# Design review: a minibinder for UPF0250 protein CL693_17275

The target was UPF0250 protein CL693_17275 from Pseudomonadota.

Target sequence: MSDLINGSGQKVVGSSEQEPPKIEFPCKDYPVKVMGDSGNDFHAFALEVMERHAPGLDQARITVKGSRNGRFQSITFLITATGPEQLQALHQELSASPMTKMVL

Starting binder: HRSRMEQLRIQLVEFMAGPFKSERAKRRFVREFIRFARTLPGLSPELRAFFSSEEILLDFLDVVQ

A model of the two together, with the target as the first chain:
């Protein structure tokens, strides 16, 4: 059995069919994980997009993880998610950059 | 009823959601993933390069978890 996370941040069950959790809005401390190229250009891009779609996000709570060989980074934002349209819009804008490899 | 791309996504996310038991299991998954991705039509050259390299995919999996 595996857990899947879709583009709206919901955990989705793989082969053993568990019902995914429902998200009620507004949802505080909603994690958005943005994975892409290492370096400041990608970090600044992701932060700019996330602050526009989720103003007031706490920058002190942003976490960053780099890959062992330094090609990629993962940036995790904690936001107040206000609705599925907000999440879809931020996902689409983040994914439009060639620097972005995955958004969870 | 699932497409090949959805199957690929599900397999990736399954490993992203939990730790690998060993480095050997991670490498085995990546090799099987690369073989599966070779059968997919319509991938852009960038996606084909990304899904064709064990080294790149192993490095990417470090940041997913």
């Amino acid at each position: 059995m595996s857990d899947l996370i879709n583009g709206s941040g919901q955990k989705v069950v793989g082969s053993s069919e568990q019902e995914p959790p429902k998200i009620e809005f507004p949802c505080k401390d909603y994690p958005v994980k943005v994975m892409g190229d290492s370096g400041n250009d990608f970090h600044a891009f992701a932060l700019e997009v996330m602050e526009r779609h989720a103003p007031g996000l706490d920058q002190a709570r942003i976490t960053v993880k780099g890959s062992r060989n330094g090609r990629f980074q993962s940036i995790t934002f904690l936001i107040t998610a206000t609705g599925p349209e907000q999440l879809q819009a931020l996902h689409q804008e983040l994914s439009a950059s060639p620097m972005t490899k995955m958004v969870l | 009823h699932r497409s090949r791309m959805e199957q690929l996504r599900i397999q990736l996310v399954e490993f992203m959601a939990g730790p690998f038991k060993s480095e050997r299991a991670k490498r085995r998954f990546v090799r099987e993933f690369i073989r599966f991705a070779r059968t997919l039509p319509g991938l852009s050259p960038e996606l084909r390069a990304f899904f064709s390299s064990e080294e790149i995919l192993l490095d990417f999996l470090d940041v997913v978890q």

All structures and outcomes described here were predicted by computation, and none was verified by measurement.

## Q65R

The binder's last residue, Gln65, only grazed target Lys33 and Lys65. With Q65R, predicted association seemed to hold. The pose shifted and Arg65 hydrogen-bonded to target Lys33 through its backbone, a bond that does not require arginine's side chain. The starting design was retained.

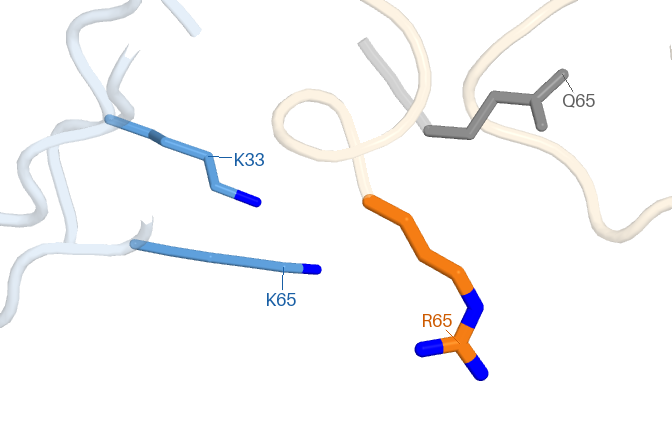
Q65R beside target Lys33 and Lys65, with the old side chain gray, the new one orange and target residues blue. Here and below, any dashes link polar atoms that lie close in one sampled model; the discussion ignores those that don't recur across predictions.

## L12I and E14N

In the binder's first helix, Leu12 brushed target Met102, while Glu14 made slight contact with target Ser2 and Ser15. Predicted binding after L12I and E14N was on par with that of the starting design. Ile12 settled against Met102, and Asn14 had no steady partner. The mutations may have been individually neutral or offset each other, and neither was kept.

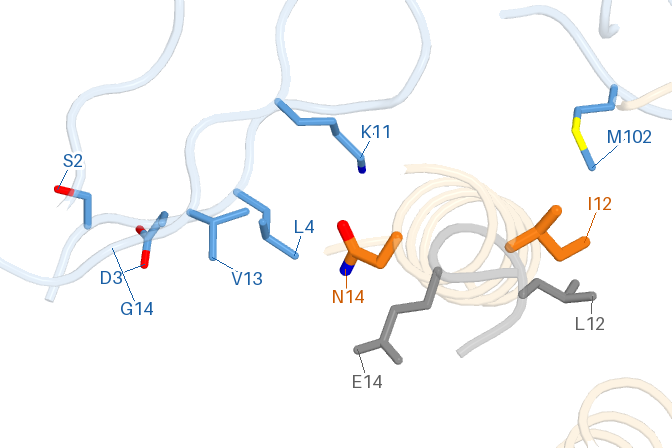
L12I and E14N, with target residues including Ser2, Leu4 and Met102.

## F36Y

Phe36, in the binder's second helix, had no lasting contact with the target. Introducing F36Y was predicted to raise binding. Tyr36 rested against target Leu4, suggesting a useful hydrophobic contact, with the hydroxyl perhaps suiting a partly exposed site. This candidate became the best design so far.

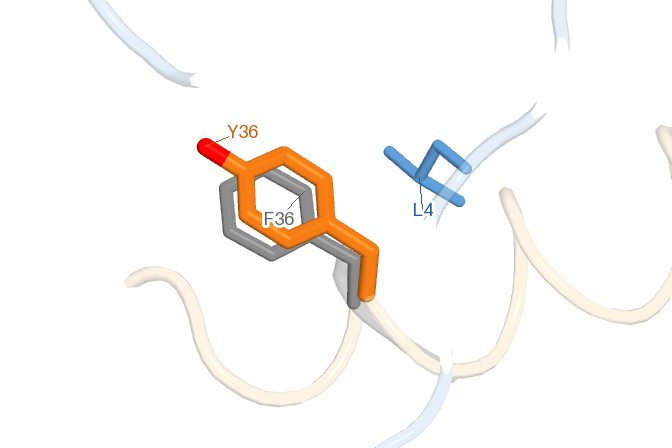
F36Y near target Leu4, with the earlier binder overlaid on the new pose.

## F29R and S52G

Binder Phe29, in the second helix, lightly touched target Ile5, while Ser52, in the third, had no stable target contact. With F29R and S52G included, the candidate was expected to outbind the best design so far. Arg29 only skimmed target Gly7, and Gly52 found no partner, so these contacts did not explain the gain. Neither mutation was tested alone, and both were carried forward.

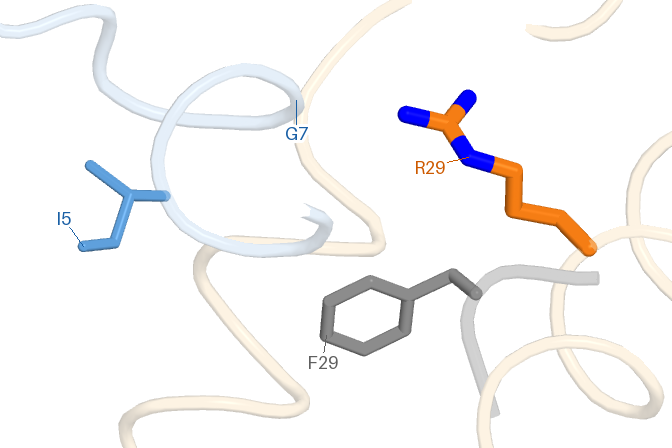
F29R with target Ile5 and Gly7.

## E6F

From the binder's first helix, Glu6 hydrogen-bonded to target Ser95 and the backbone of target Val103. When E6F was made, the binder was predicted to bind about equally well. Phe6 lay against target Ser95, Thr100, Lys101 and Met102, and binder Val64 also reached Met102. The added packing plausibly compensated for the lost hydrogen bonds. Glu6 stayed.

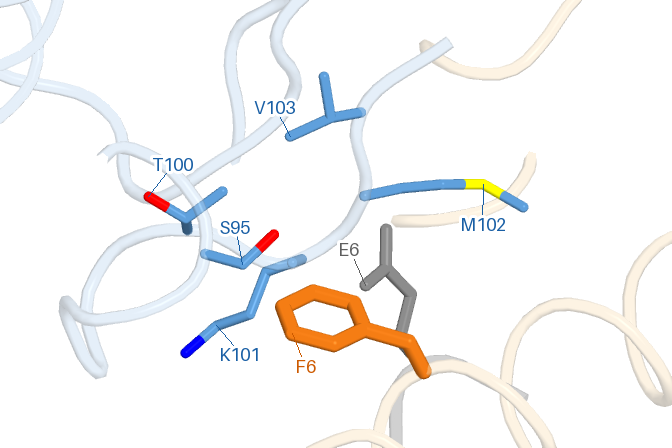
E6F among target Ser95, Thr100, Lys101, Met102 and Val103.

## Y36M

This candidate replaced binder Tyr36, the partner of target Leu4, with methionine. With Y36M, modelled association seemed to deteriorate. Met36 held no steady contact, the pose shifted, and binder Glu6 lost its bonds to target Ser95 and Val103, although some packing appeared elsewhere. Since phenylalanine had also fared worse than tyrosine, hydrophobicity alone was probably insufficient here. Tyr36 was retained.

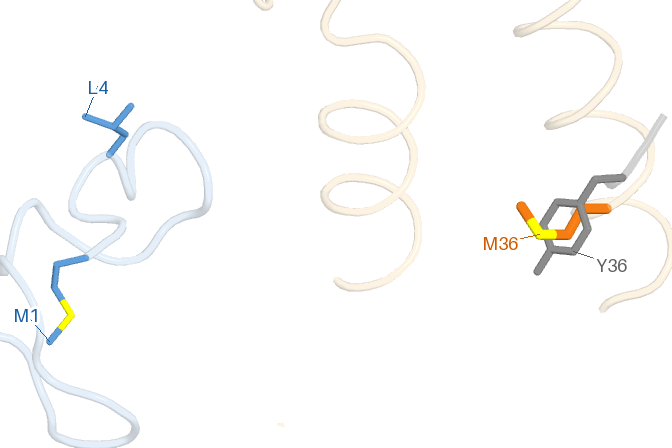
Y36M with target Met1 and Leu4.

## R9L

Arg9, in the binder's first helix, leaned on target Lys101 and hydrogen-bonded to its backbone, bringing their positive charges close. Introducing R9L raised predicted binding greatly. Leu9 still lay against Lys101, binder Met5 and Phe50 joined it there, and binder Phe60 gained contact with target Met35. Relieving the repulsion while covering lysine's hydrocarbon stem likely outweighed the lost hydrogen bond. R9L was carried forward.

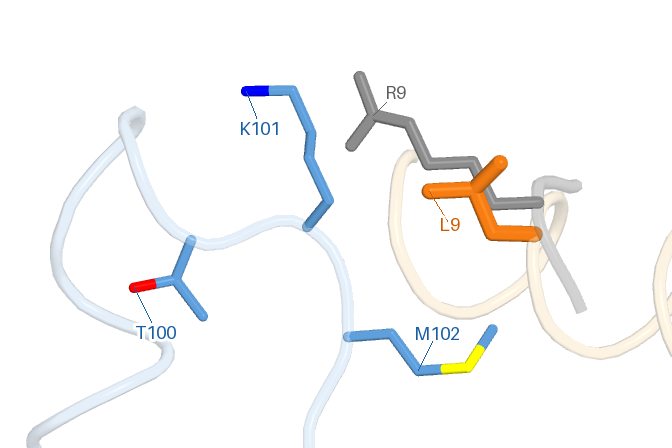
R9L beside target Thr100, Lys101 and Met102.

## I56M and V63M

In the binder's fourth helix, Ile56 contacted target Arg71 and Phe72, and Val63 nestled among target Gly66, Ser67, Phe72, Gln73 and Ser74. With I56M and V63M included, the candidate was expected to underperform the best design so far. Met56 kept the same partners, while Met63 exchanged target Gly66 for Met35, which binder Phe60 no longer touched. Long, flexible methionines may have fitted less well than branched side chains, though their effects could not be separated. Both were dropped.

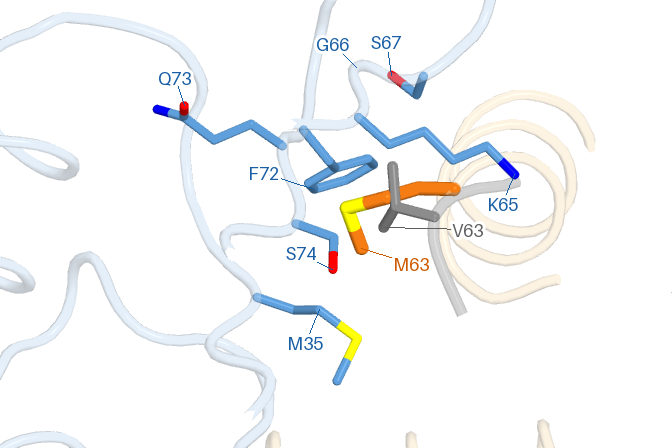
V63M with target residues including Met35, Gly66, Ser67, Phe72 and Ser74.

## E14R

In the best design so far, binder Glu14 rested on target Val12. When E14R was made, the binder was predicted to bind far worse. The pose shifted, placing Arg14 against target Met102 and Leu104. Binder Arg2 left target His91 and approached the like charge of target Lys101, which lost contact with binder Met5. Asparagine had been tolerated at position 14 alongside L12I, so arginine's size or charge seemed a likelier cause than loss of the acid. Glu14 stayed.

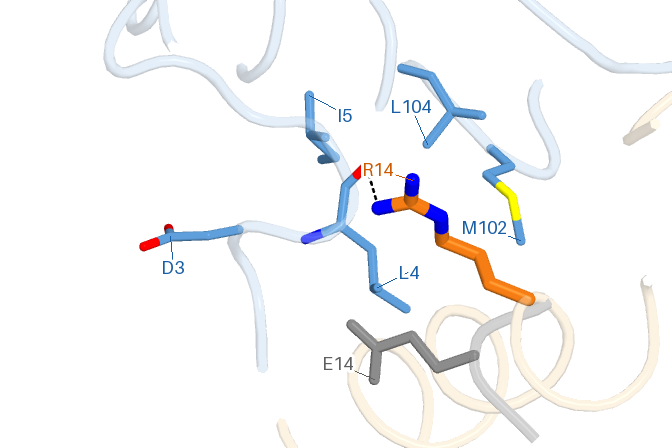
E14R with target Leu4, Met102 and Leu104 among the residues drawn, and the earlier binder overlaid on the new pose.

## P19R

Pro19 sat in a binder loop without a regular target partner. Computed binding after P19R matched that of the best design so far. Arg19 did not engage the target either, which probably explained the tolerance. The mutation was not adopted.

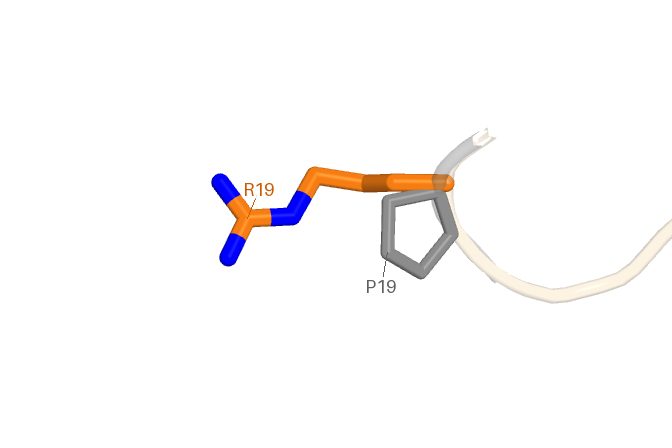
P19R, with the earlier binder overlaid on the new pose and no target residue near enough to draw.

## A17V

Binder loop residue Ala17 touched target Asn6 and formed backbone-to-backbone hydrogen bonds with target Gly7 and Ser8. Introducing A17V left predicted binding intact. Of those contacts, Val17 kept only the Gly7 bond, and binder Glu6 lost its bond to target His91. New contacts from the first helix to target Val12, Val13 and Gly14 may have balanced the losses. Ala17 remained.

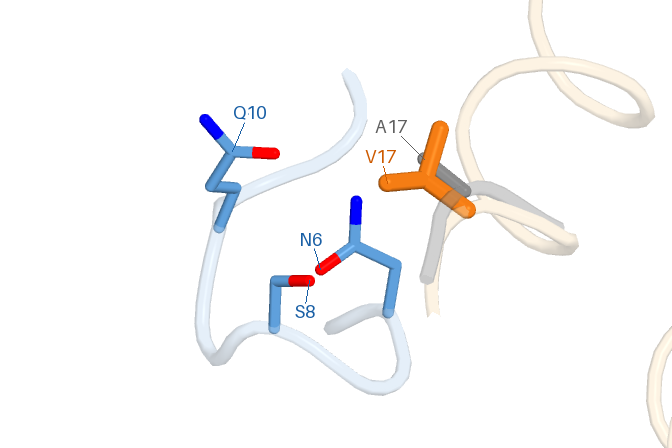
A17V near target Asn6, Ser8 and Gln10.

## R29K and F60A

Binder Arg29 by now contacted target Asn6 and hydrogen-bonded to the target backbone at Ile5 and Asn6. Phe60, in the binder's fourth helix, spanned target Met35, Phe72, Lys101 and Met102. Carrying R29K and F60A, the candidate was expected to fall far short of the best design so far. Lys29 had no steady partner, and Ala60 reached only Phe72. Losing the ring's hydrophobic surface, arginine's hydrogen bonds, or both could have been responsible. Neither mutation was kept.

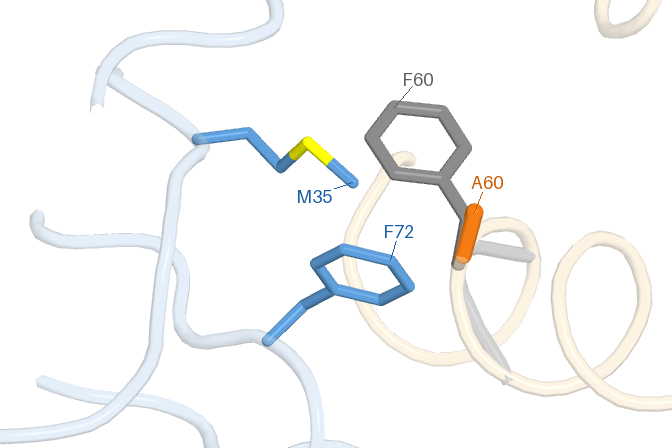
F60A with target Met35 and Phe72, and the earlier binder overlaid on the new pose.

## D59Y

Asp59, in the binder's fourth helix, hydrogen-bonded to target Ser67 and the loop backbone from Arg68 to Arg71. It also formed a salt bridge with target Arg71 and touched Phe72. When D59Y was made, the binder was predicted to bind far worse. The pose was too uncertain to assign new contacts, but a bulky, neutral ring presumably could not replace a small carboxylate in this positively charged loop. Asp59 stayed.

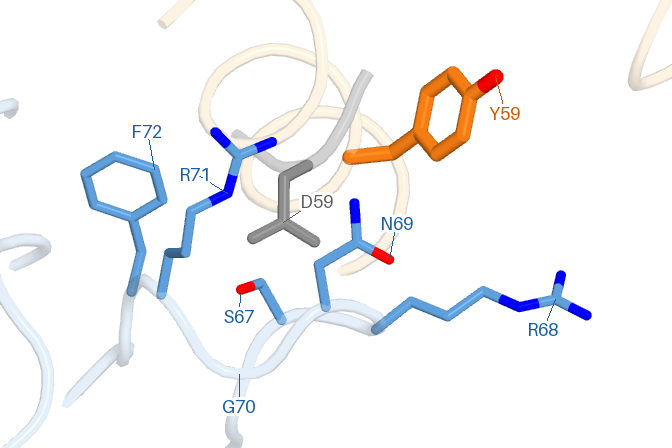
D59Y with the target segment from Ser67 to Phe72.

## R2K

Near the binder's N-terminus, Arg2 lay against target His91 and hydrogen-bonded to it. With R2K, predicted association seemed to hold. Lys2 made no persistent contact, and binder Glu6 also lost its bond to His91, suggesting that this histidine contributed little. Arg2 was retained.

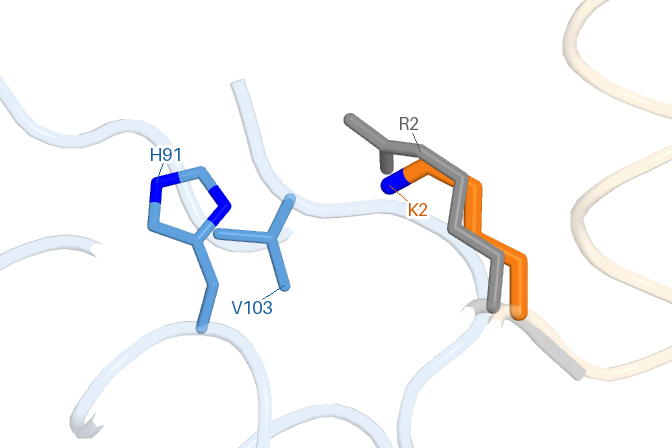
R2K with target His91 and Val103.

## F33Y

Phe33, in the binder's second helix, had no consistent target contact. Modelled binding after F33Y was level with that of the best design so far. Tyr33 reached target Leu4, and binder Glu14 engaged target Gly14. Binder Phe15 already contacted Leu4, so another ring there may have added little. The mutation was set aside.

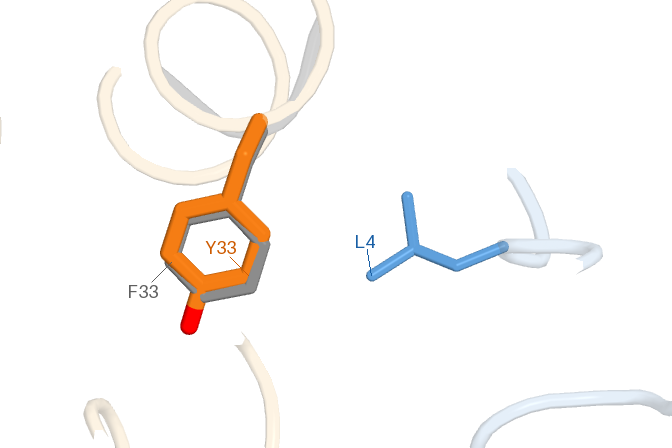
F33Y beside target Leu4.

## V63E

This candidate put glutamate in place of binder Val63, which sat between target Gly66 and Ser67 and the strand from Phe72 to Ser74. Introducing V63E sharply lowered predicted binding. Glu63 hydrogen-bonded to target Ser74, the Ser67 backbone and, through its own backbone, Lys33, but no longer contacted Phe72 or Gln73. Binder Arg2 and Glu6 also lost target His91. The new bonds probably could not repay the cost of partly burying a charge and losing valine's fit. Val63 stayed.

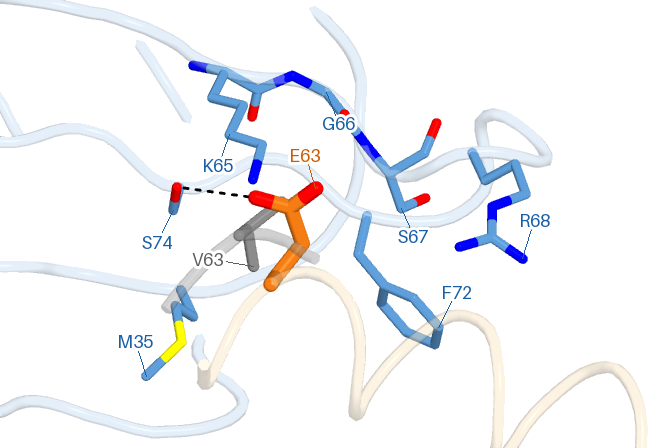
V63E with target residues including Lys65, Gly66, Ser67, Phe72 and Ser74.

## F29R, F36Y, S52G and R9L together

The best design overall combined these mutations. It was predicted to bind far better than the starting design, and its interface was modelled with confidence.

Final binder: HRSRMEQLLIQLVEFMAGPFKSERAKRRRVREFIRYARTLPGLSPELRAFFGSEEILLDFLDVVQ

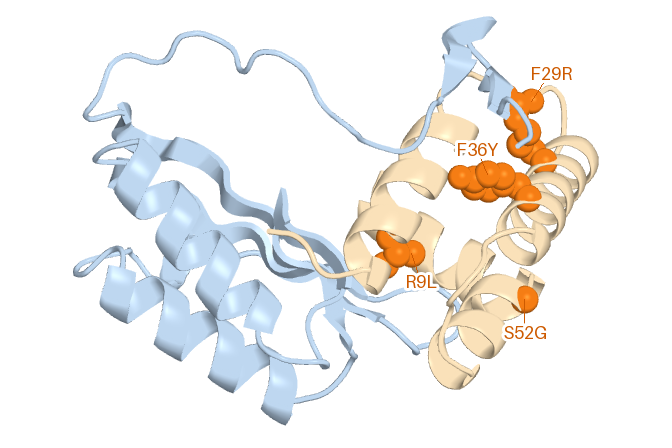
The final complex, with the target pale blue, the binder pale orange and side chains that differ from the start as orange spheres.

## What the predictions favor

The binder's fourth helix appeared to carry much of the interface. The predictions favored aspartate at 59 for the target loop from Ser67 to Arg71, and compact, nonpolar valine at 63 beside target Phe72. Aromatic Phe60 and branched Ile56 also seemed worth keeping, though each was changed only alongside another mutation.

Elsewhere on the binder, they favored uncharged, aliphatic leucine at 9 against target Lys101. Tyrosine was preferred at 36, although its contact with target Leu4 did not persist in the final model. Arg29, which ultimately bonded to the target's N-terminal backbone, was favored jointly with Gly52. Positions 2, 6, 12, 17, 19, 33 and 65 tolerated the mutations tried without clear gain.

The predictions argued against arginine at binder positions 9 or 14, methionine at 36, tyrosine at 59 and glutamate at 63, as well as paired methionines at 56 and 63 and the combination of R29K with F60A.